# Redesigning a minibinder against an acyl-CoA thioester hydrolase

The target was an acyl-CoA thioester hydrolase from Alphaproteobacteria.

Target sequence: MVDETKVVRLEDFVGQAYDKLRYGDTDRQGHVNNAVFATFMETGRVELIYNPEDPLLEDGFSFVLAKLDIDYIAEVLWPGTVEIGTRVTRVGRSSVTMSQAVFQAGRLCASAETVVVHFDQATRKSQAFSDQQRAKLEGWMRAE

Starting binder sequence: GIDYDDIDFDAFDDAEALARLKEVDDRVPRPNTRVRVYAVPFFGPDGDPYYEWVIEVEELPDES

All structures and binding outcomes described here were predicted by computation rather than measured.

## 1. p.Asp5Thr, p.Asp8Tyr and p.Trp53Met

In the binder's N-terminal loop, Asp5 formed a salt bridge with target Arg90 and hydrogen bonds with Arg93, Ser94 and Ser95. Binder Asp8 lay against target Lys125, while Trp53, on the binder's second strand, grazed target Leu65 and Ala66.

The swaps were expected to hurt, so the starting design remained the current lead. Thr5 merely rested against target Arg93, Tyr8 met target Arg124 and Lys125, and Met53 made no lasting contact. Losing the aspartate's polar network was a plausible cause.

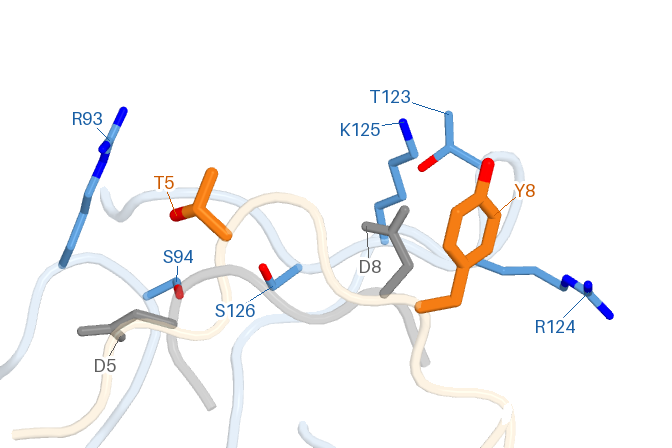
p.Asp5Thr and p.Asp8Tyr (old side chains gray, new orange) near target Arg93, Arg124 and Lys125 (blue), with the old binder overlaid on the new pose. Only one of the repeated predictions is pictured each time, with dashes for its possible hydrogen bonds; the text follows the consensus of the predictions, so the two can differ.

## 2. p.Leu21Phe and p.Val35Ile

Leu21, on the binder's helix, touched only target Ala35. Val35, on its first strand, paired backbones with target Ile70 and leaned on Tyr72.

This pair was expected to help, and the candidate became the current lead. Ile35 repeated valine's contacts, whereas Phe21 reached target Ala38, Leu68 and Ile70 as well as Ala35. The ring probably filled a hydrophobic space between the target's helix and strand.

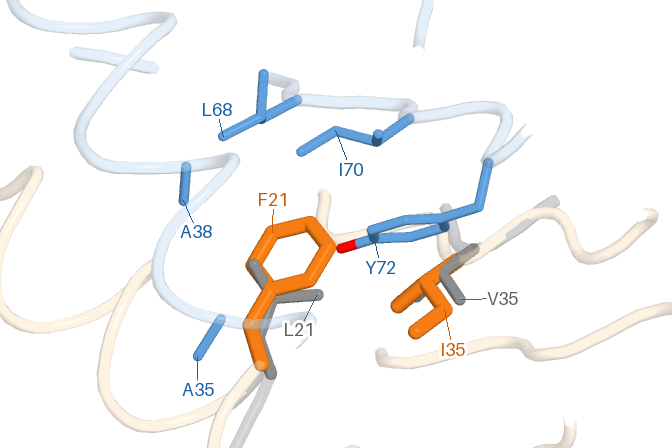
p.Leu21Phe and p.Val35Ile with target Ala35, Ala38, Leu68, Ile70 and Tyr72.

## 3. p.Asp14Pro, p.Thr33Ser and p.Arg34Asn

The binder's helical Asp14 formed a salt bridge with target Arg45 but sat near the like-charged Glu42. On the binder's strand, Thr33 paired backbones with target Tyr72, and Arg34 bridged to target Asp71.

Little change was expected, and the current lead stayed. Pro14 lost steady contact, Ser33 kept the pairing, and Asn34 hydrogen-bonded to target Asp69, Ile70 and Asp71. Those bonds and the relieved repulsion may have offset the lost salt bridges.

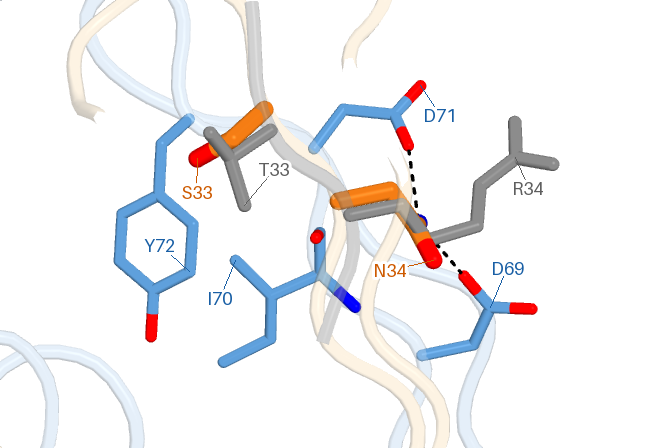
p.Arg34Asn and p.Thr33Ser along target Asp69 to Tyr72.

## 4. p.Asp5Gly and p.Leu60Val

Binder Asp5 still held target Arg90 and the Arg93 to Ser95 stretch, while Leu60, near the binder's C-terminus, touched target Asp71.

Shortening both was expected to hurt, and neither swap was kept. Gly5 offered only a backbone hydrogen bond to target Ser95, and Val60 lost steady contact. The missing carboxylate, perhaps with glycine's flexibility, probably loosened the binder's N-terminal loop.

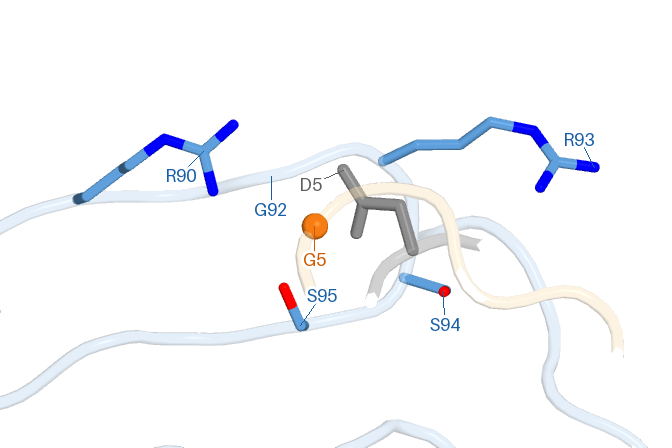
p.Asp5Gly beside target Arg90 and Gly92 to Ser95.

## 5. p.Tyr4Pro, p.Asp14Tyr and p.Leu60Tyr

The binder's loop residue Tyr4 rested on target Ala66 and Val115. Binder Asp14 faced target Glu42 and Arg45, and binder Leu60 met target Asp71.

The combination was expected to hurt badly and was dropped. The candidate could not be placed reliably on the target, so contacts could not explain the result or single out a swap.

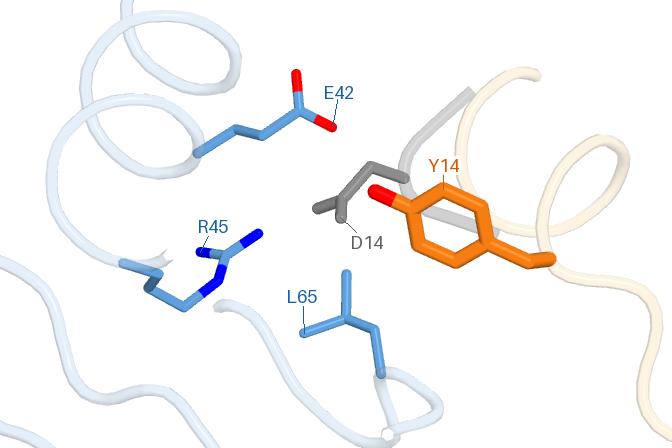
p.Asp14Tyr near target Glu42, Arg45 and Leu65, with the variant overlaid on the earlier design's pose.

## 6. p.Pro31Val and p.Glu63Arg

Pro31, in the loop before the binder's first strand, touched target Ile73. Glu63, in the binder's tail, had no stable partner on the target.

These swaps were expected to help and entered the current lead. Val31 covered target Ile73 and Ala74, while Arg63 stayed unengaged. Nearby, binder Pro29 and Arg30 gained hydrogen bonds to target Asn34 and Asn33, respectively. Removing the rigid proline may have let the loop settle better, though the tail's charge reversal could also have contributed.

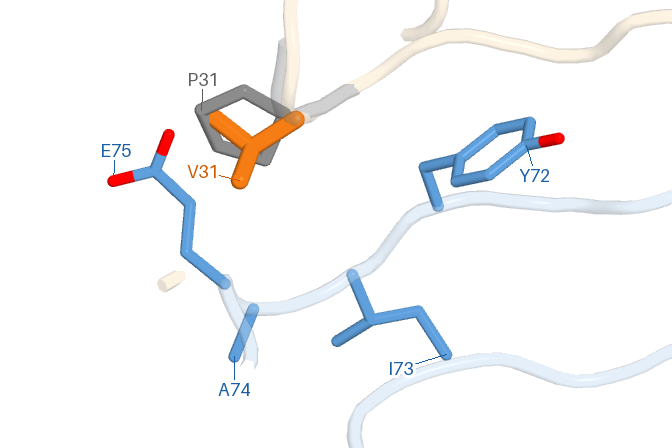
p.Pro31Val against target Tyr72 to Glu75.

## 7. p.Val37Leu and p.Pro45Ala

Val37, on the binder's first strand, paired backbones with target Leu68. Pro45 sat in a binder loop without steady target contact.

The swaps were expected neither to help nor to hurt, and were left behind. Leu37 preserved the pairing and Ala45 found no partner, which probably explained why so little changed.

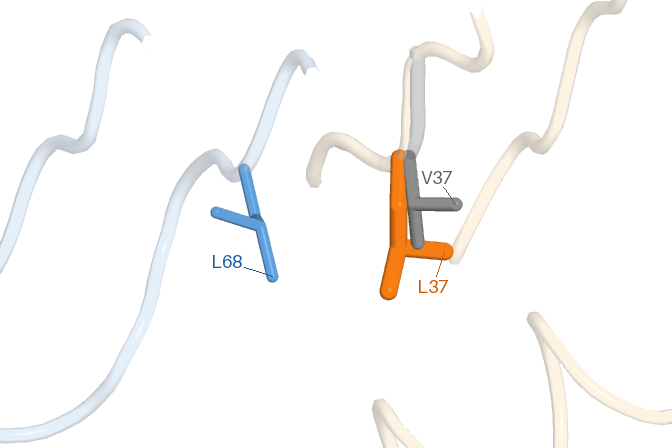
p.Val37Leu opposite target Leu68.

## 8. p.Phe9Trp and p.Val37Gln

Phe9, in the binder's N-terminal loop, occupied a hydrophobic patch formed by target Val64, Ala66 and Val117. Binder Val37 paired with target Leu68.

Together the swaps were expected to hurt severely, and the current lead stood. Trp9 left the patch and only brushed target Phe119 and Arg124, while binder Asp8 lost its bonds to target Lys125 and Ser126. Gln37 kept the pairing. The indole may have been too bulky, or glutamine too polar for its position.

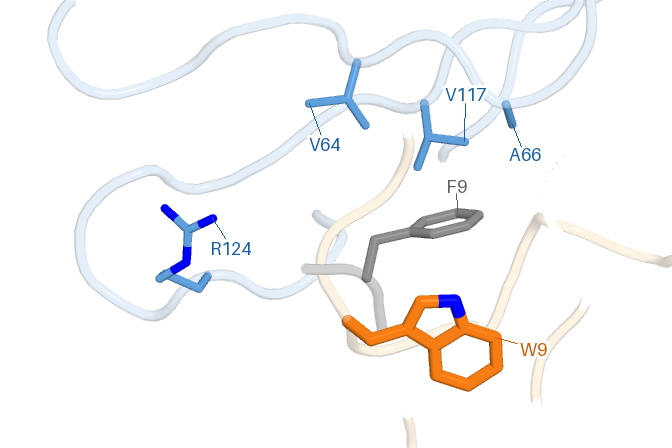
p.Phe9Trp with target Val64, Ala66, Val117 and Arg124.

## 9. p.Asp5Ser and p.Asp13Met

Binder Asp5 engaged target Arg90 and Gly92 to Ser95, whereas Asp13, just before the binder's helix, skimmed target Leu65.

This pair was expected to hurt and was discarded. Ser5 made only a backbone hydrogen bond to target Ser126, and Met13 had no stable contact. Short, neutral serine apparently could not hold the loop where aspartate had.

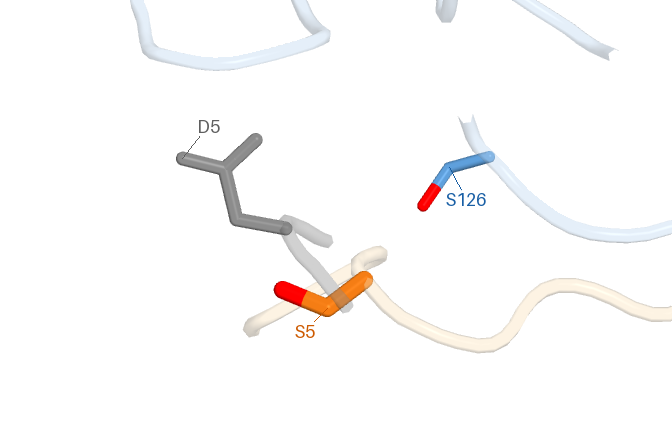
p.Asp5Ser near target Ser126, with the old binder overlaid on the new pose.

## 10. p.Asp8Thr, p.Arg30Pro and p.Thr33Val

Binder Asp8 bonded to target Lys125 and Ser126. Binder Arg30 formed a salt bridge with target Asp27, hydrogen-bonded to Val32 and Asn33, and touched Glu75. Binder Thr33 paired with target Tyr72.

No appreciable difference was expected, so the current lead was retained. Thr8 still touched target Lys125, Pro30 made a backbone hydrogen bond to target Asn34, and Val33 added packing against target Tyr72. The lost salt bridges were perhaps dispensable, or balanced by these gains.

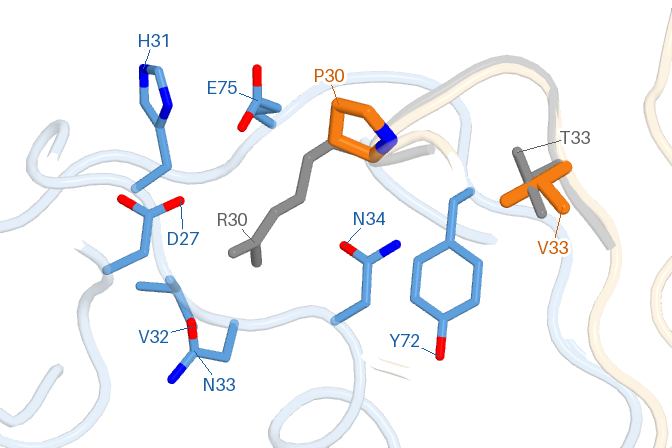
p.Arg30Pro and p.Thr33Val with target Asp27, Asn33, Asn34, Tyr72 and Glu75.

## 11. p.Asp5Asn and p.Val37Trp

Binder Asp5 held its salt bridge to target Arg90 and its neighboring hydrogen bonds, and binder Val37 paired with target Leu68.

The swaps were expected to hurt greatly and were not adopted. Asn5 kept hydrogen bonds to target Arg93 and Ser95 but lost the salt bridge. Trp37 stayed paired and reached target Leu65, while binder Phe21 slipped off target Ala38. Either the lost charge or crowding by the indole could have been responsible.

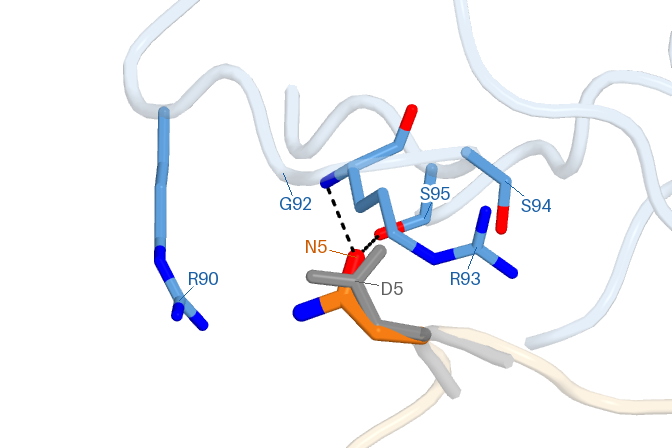
p.Asp5Asn beside target Arg90 and Gly92 to Ser95.

## 12. p.Leu18Ala, p.Val37Leu and p.Tyr38Glu

Leu18, on the binder's helix, touched target Ala35. On its strand, Val37 paired with target Leu68 and Tyr38 lay against target Lys67.

The trio was expected to help and was carried into the current lead. Leu37 added a backbone hydrogen bond to target Asp69, while Ala18 and Glu38 made only glancing contacts. The binder's N-terminal loop also shifted, with Asp5 leaving target Arg90 for Lys125 and Asp3 bonding to target Ser126. Leu37 had brought no evident gain in candidate 7, so its companions or the combination probably mattered, but the contacts did not settle how.

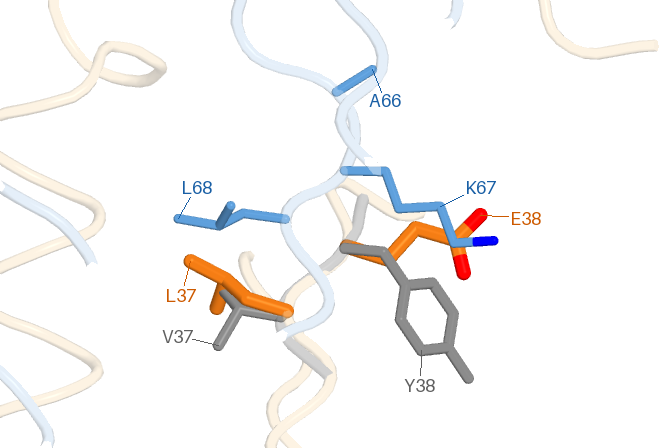
p.Val37Leu and p.Tyr38Glu along target Ala66, Lys67 and Leu68.

## 13. p.Phe12Leu, p.Phe21Leu and p.Lys22Arg

The binder's loop residue Phe12 paired backbones with target Leu65. On its helix, Phe21 nestled among target Ala35, Ala38, Leu68 and Ile70, and binder Lys22 grazed target Ala35.

These swaps were expected to hurt badly, leaving the current lead unchanged. Leu12 kept the pairing and Arg22 leaned on target Ala35, but Leu21 reached only that alanine. Vacating the hydrophobic space seemed the likeliest cause.

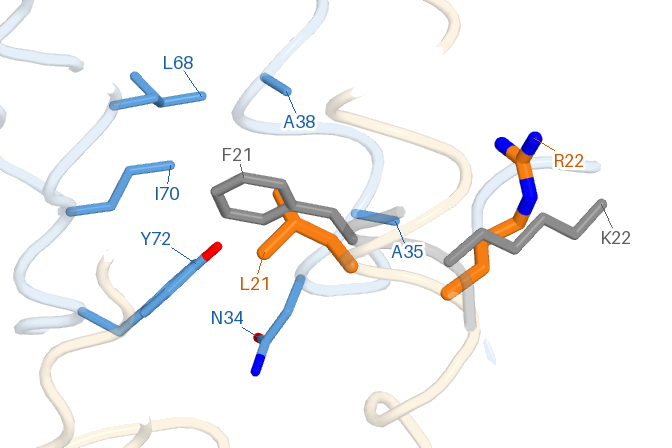
p.Phe21Leu and p.Lys22Arg with target Ala35, Ala38, Leu68 and Ile70.

## 14. p.Asp8Ser, p.Phe9Gly and p.Pro45Ala

In the binder's shifted loop, Asp8 brushed target Arg124 and Phe9 lay on target Phe119 and Gln121. Binder Pro45 remained unengaged.

The set was expected to hurt and was passed over. Ser8 touched target Lys125, Gly9 paired backbones with target Arg124, and Ala45 stayed free. A backbone bond was probably a poor exchange for aromatic packing.

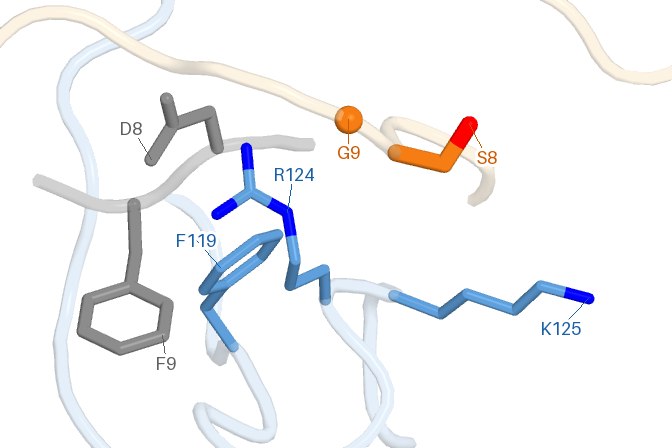
p.Phe9Gly and p.Asp8Ser near target Phe119, Arg124 and Lys125, with the old binder overlaid on the new pose.

## 15. p.Asp6Lys, p.Phe9Gly and p.Asp25Ser

Binder Asp6 paired backbones with target Arg124 and formed a salt bridge with Lys125. Binder Phe9 covered target Phe119 and Gln121, and the binder's helical Asp25 hydrogen-bonded to the backbone of target Asn34.

Expected to hurt, these swaps went no further. Lys6 lost steady contact, Gly9 again bonded to target Arg124, and Ser25 bonded to target Asn34 and Ala35. The missing ring was again a suspect, and lysine probably suited this basic stretch of the target poorly.

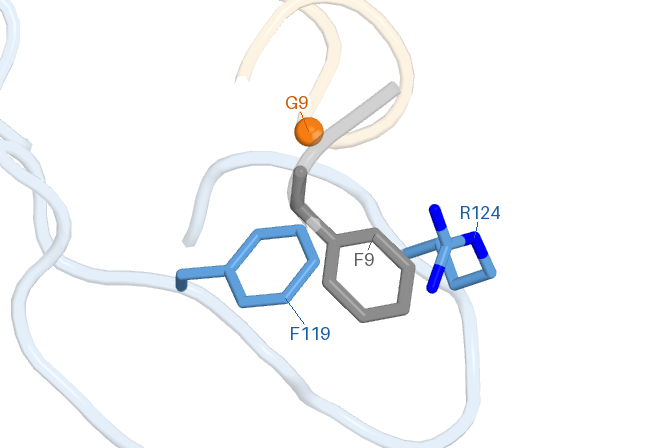
p.Phe9Gly near target Phe119 and Arg124, with the old binder overlaid on the new pose.

## 16. p.Phe21Leu and p.Arg30Pro

Binder Phe21 spanned target Ala35, Ala38, Leu68 and Ile70, while binder Arg30 engaged target Asp27, Asn33 and Glu75.

The pair was expected to hurt severely and was rejected. Leu21 retained only target Ala35, and Pro30 only target Glu75. Since Pro30 had been tolerated in candidate 10, albeit in different company, the lost phenyl ring was the likelier explanation.

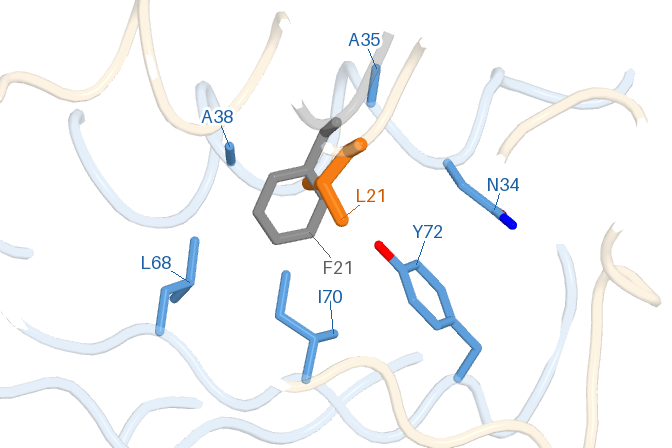
p.Phe21Leu with target Ala35, Ala38, Leu68 and Ile70.

## The final design and what the predictions favored

Candidate 12 was the best overall, with predicted binding far better than the starting design's. It carried p.Leu18Ala, p.Leu21Phe, p.Pro31Val, p.Val35Ile, p.Val37Leu, p.Tyr38Glu and p.Glu63Arg.

Final binder sequence: GIDYDDIDFDAFDDAEAAARFKEVDDRVPRVNTRIRLEAVPFFGPDGDPYYEWVIEVEELPDRS

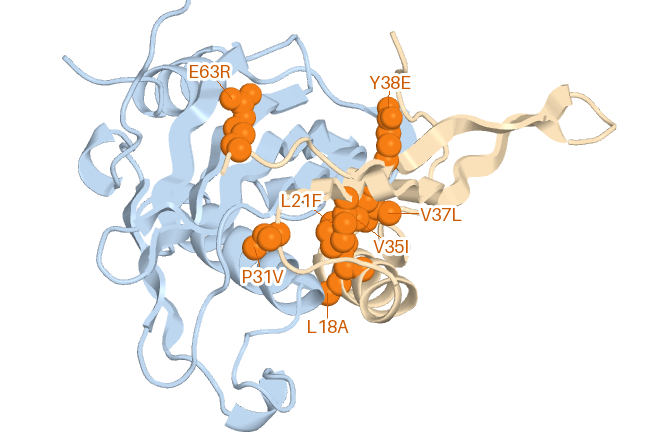
The final complex, with the target pale blue, the binder pale orange and side chains that differ from the start as orange spheres.

The predictions favored a binder whose residues 32 to 39 paired as a strand along target Ala66 to Tyr72, with aliphatic side chains at binder positions 35 and 37. The clearest preference was phenylalanine at binder position 21, wedged between the target's helix and strand. Phenylalanine at 9 and aspartate at 5 appeared to secure the binder's N-terminal loop, although their partners shifted, and valine at 31 suited target Ile73 and Ala74. Binder positions 30, 33 and 34 seemed more forgiving.

Because swaps always came in groups, each preference remained an inference. On that basis, the predictions argued against leucine at binder position 21, glycine or tryptophan at 9, glutamine or tryptophan at 37, neutral replacements for Asp5 and, more tentatively, a positive charge at 6.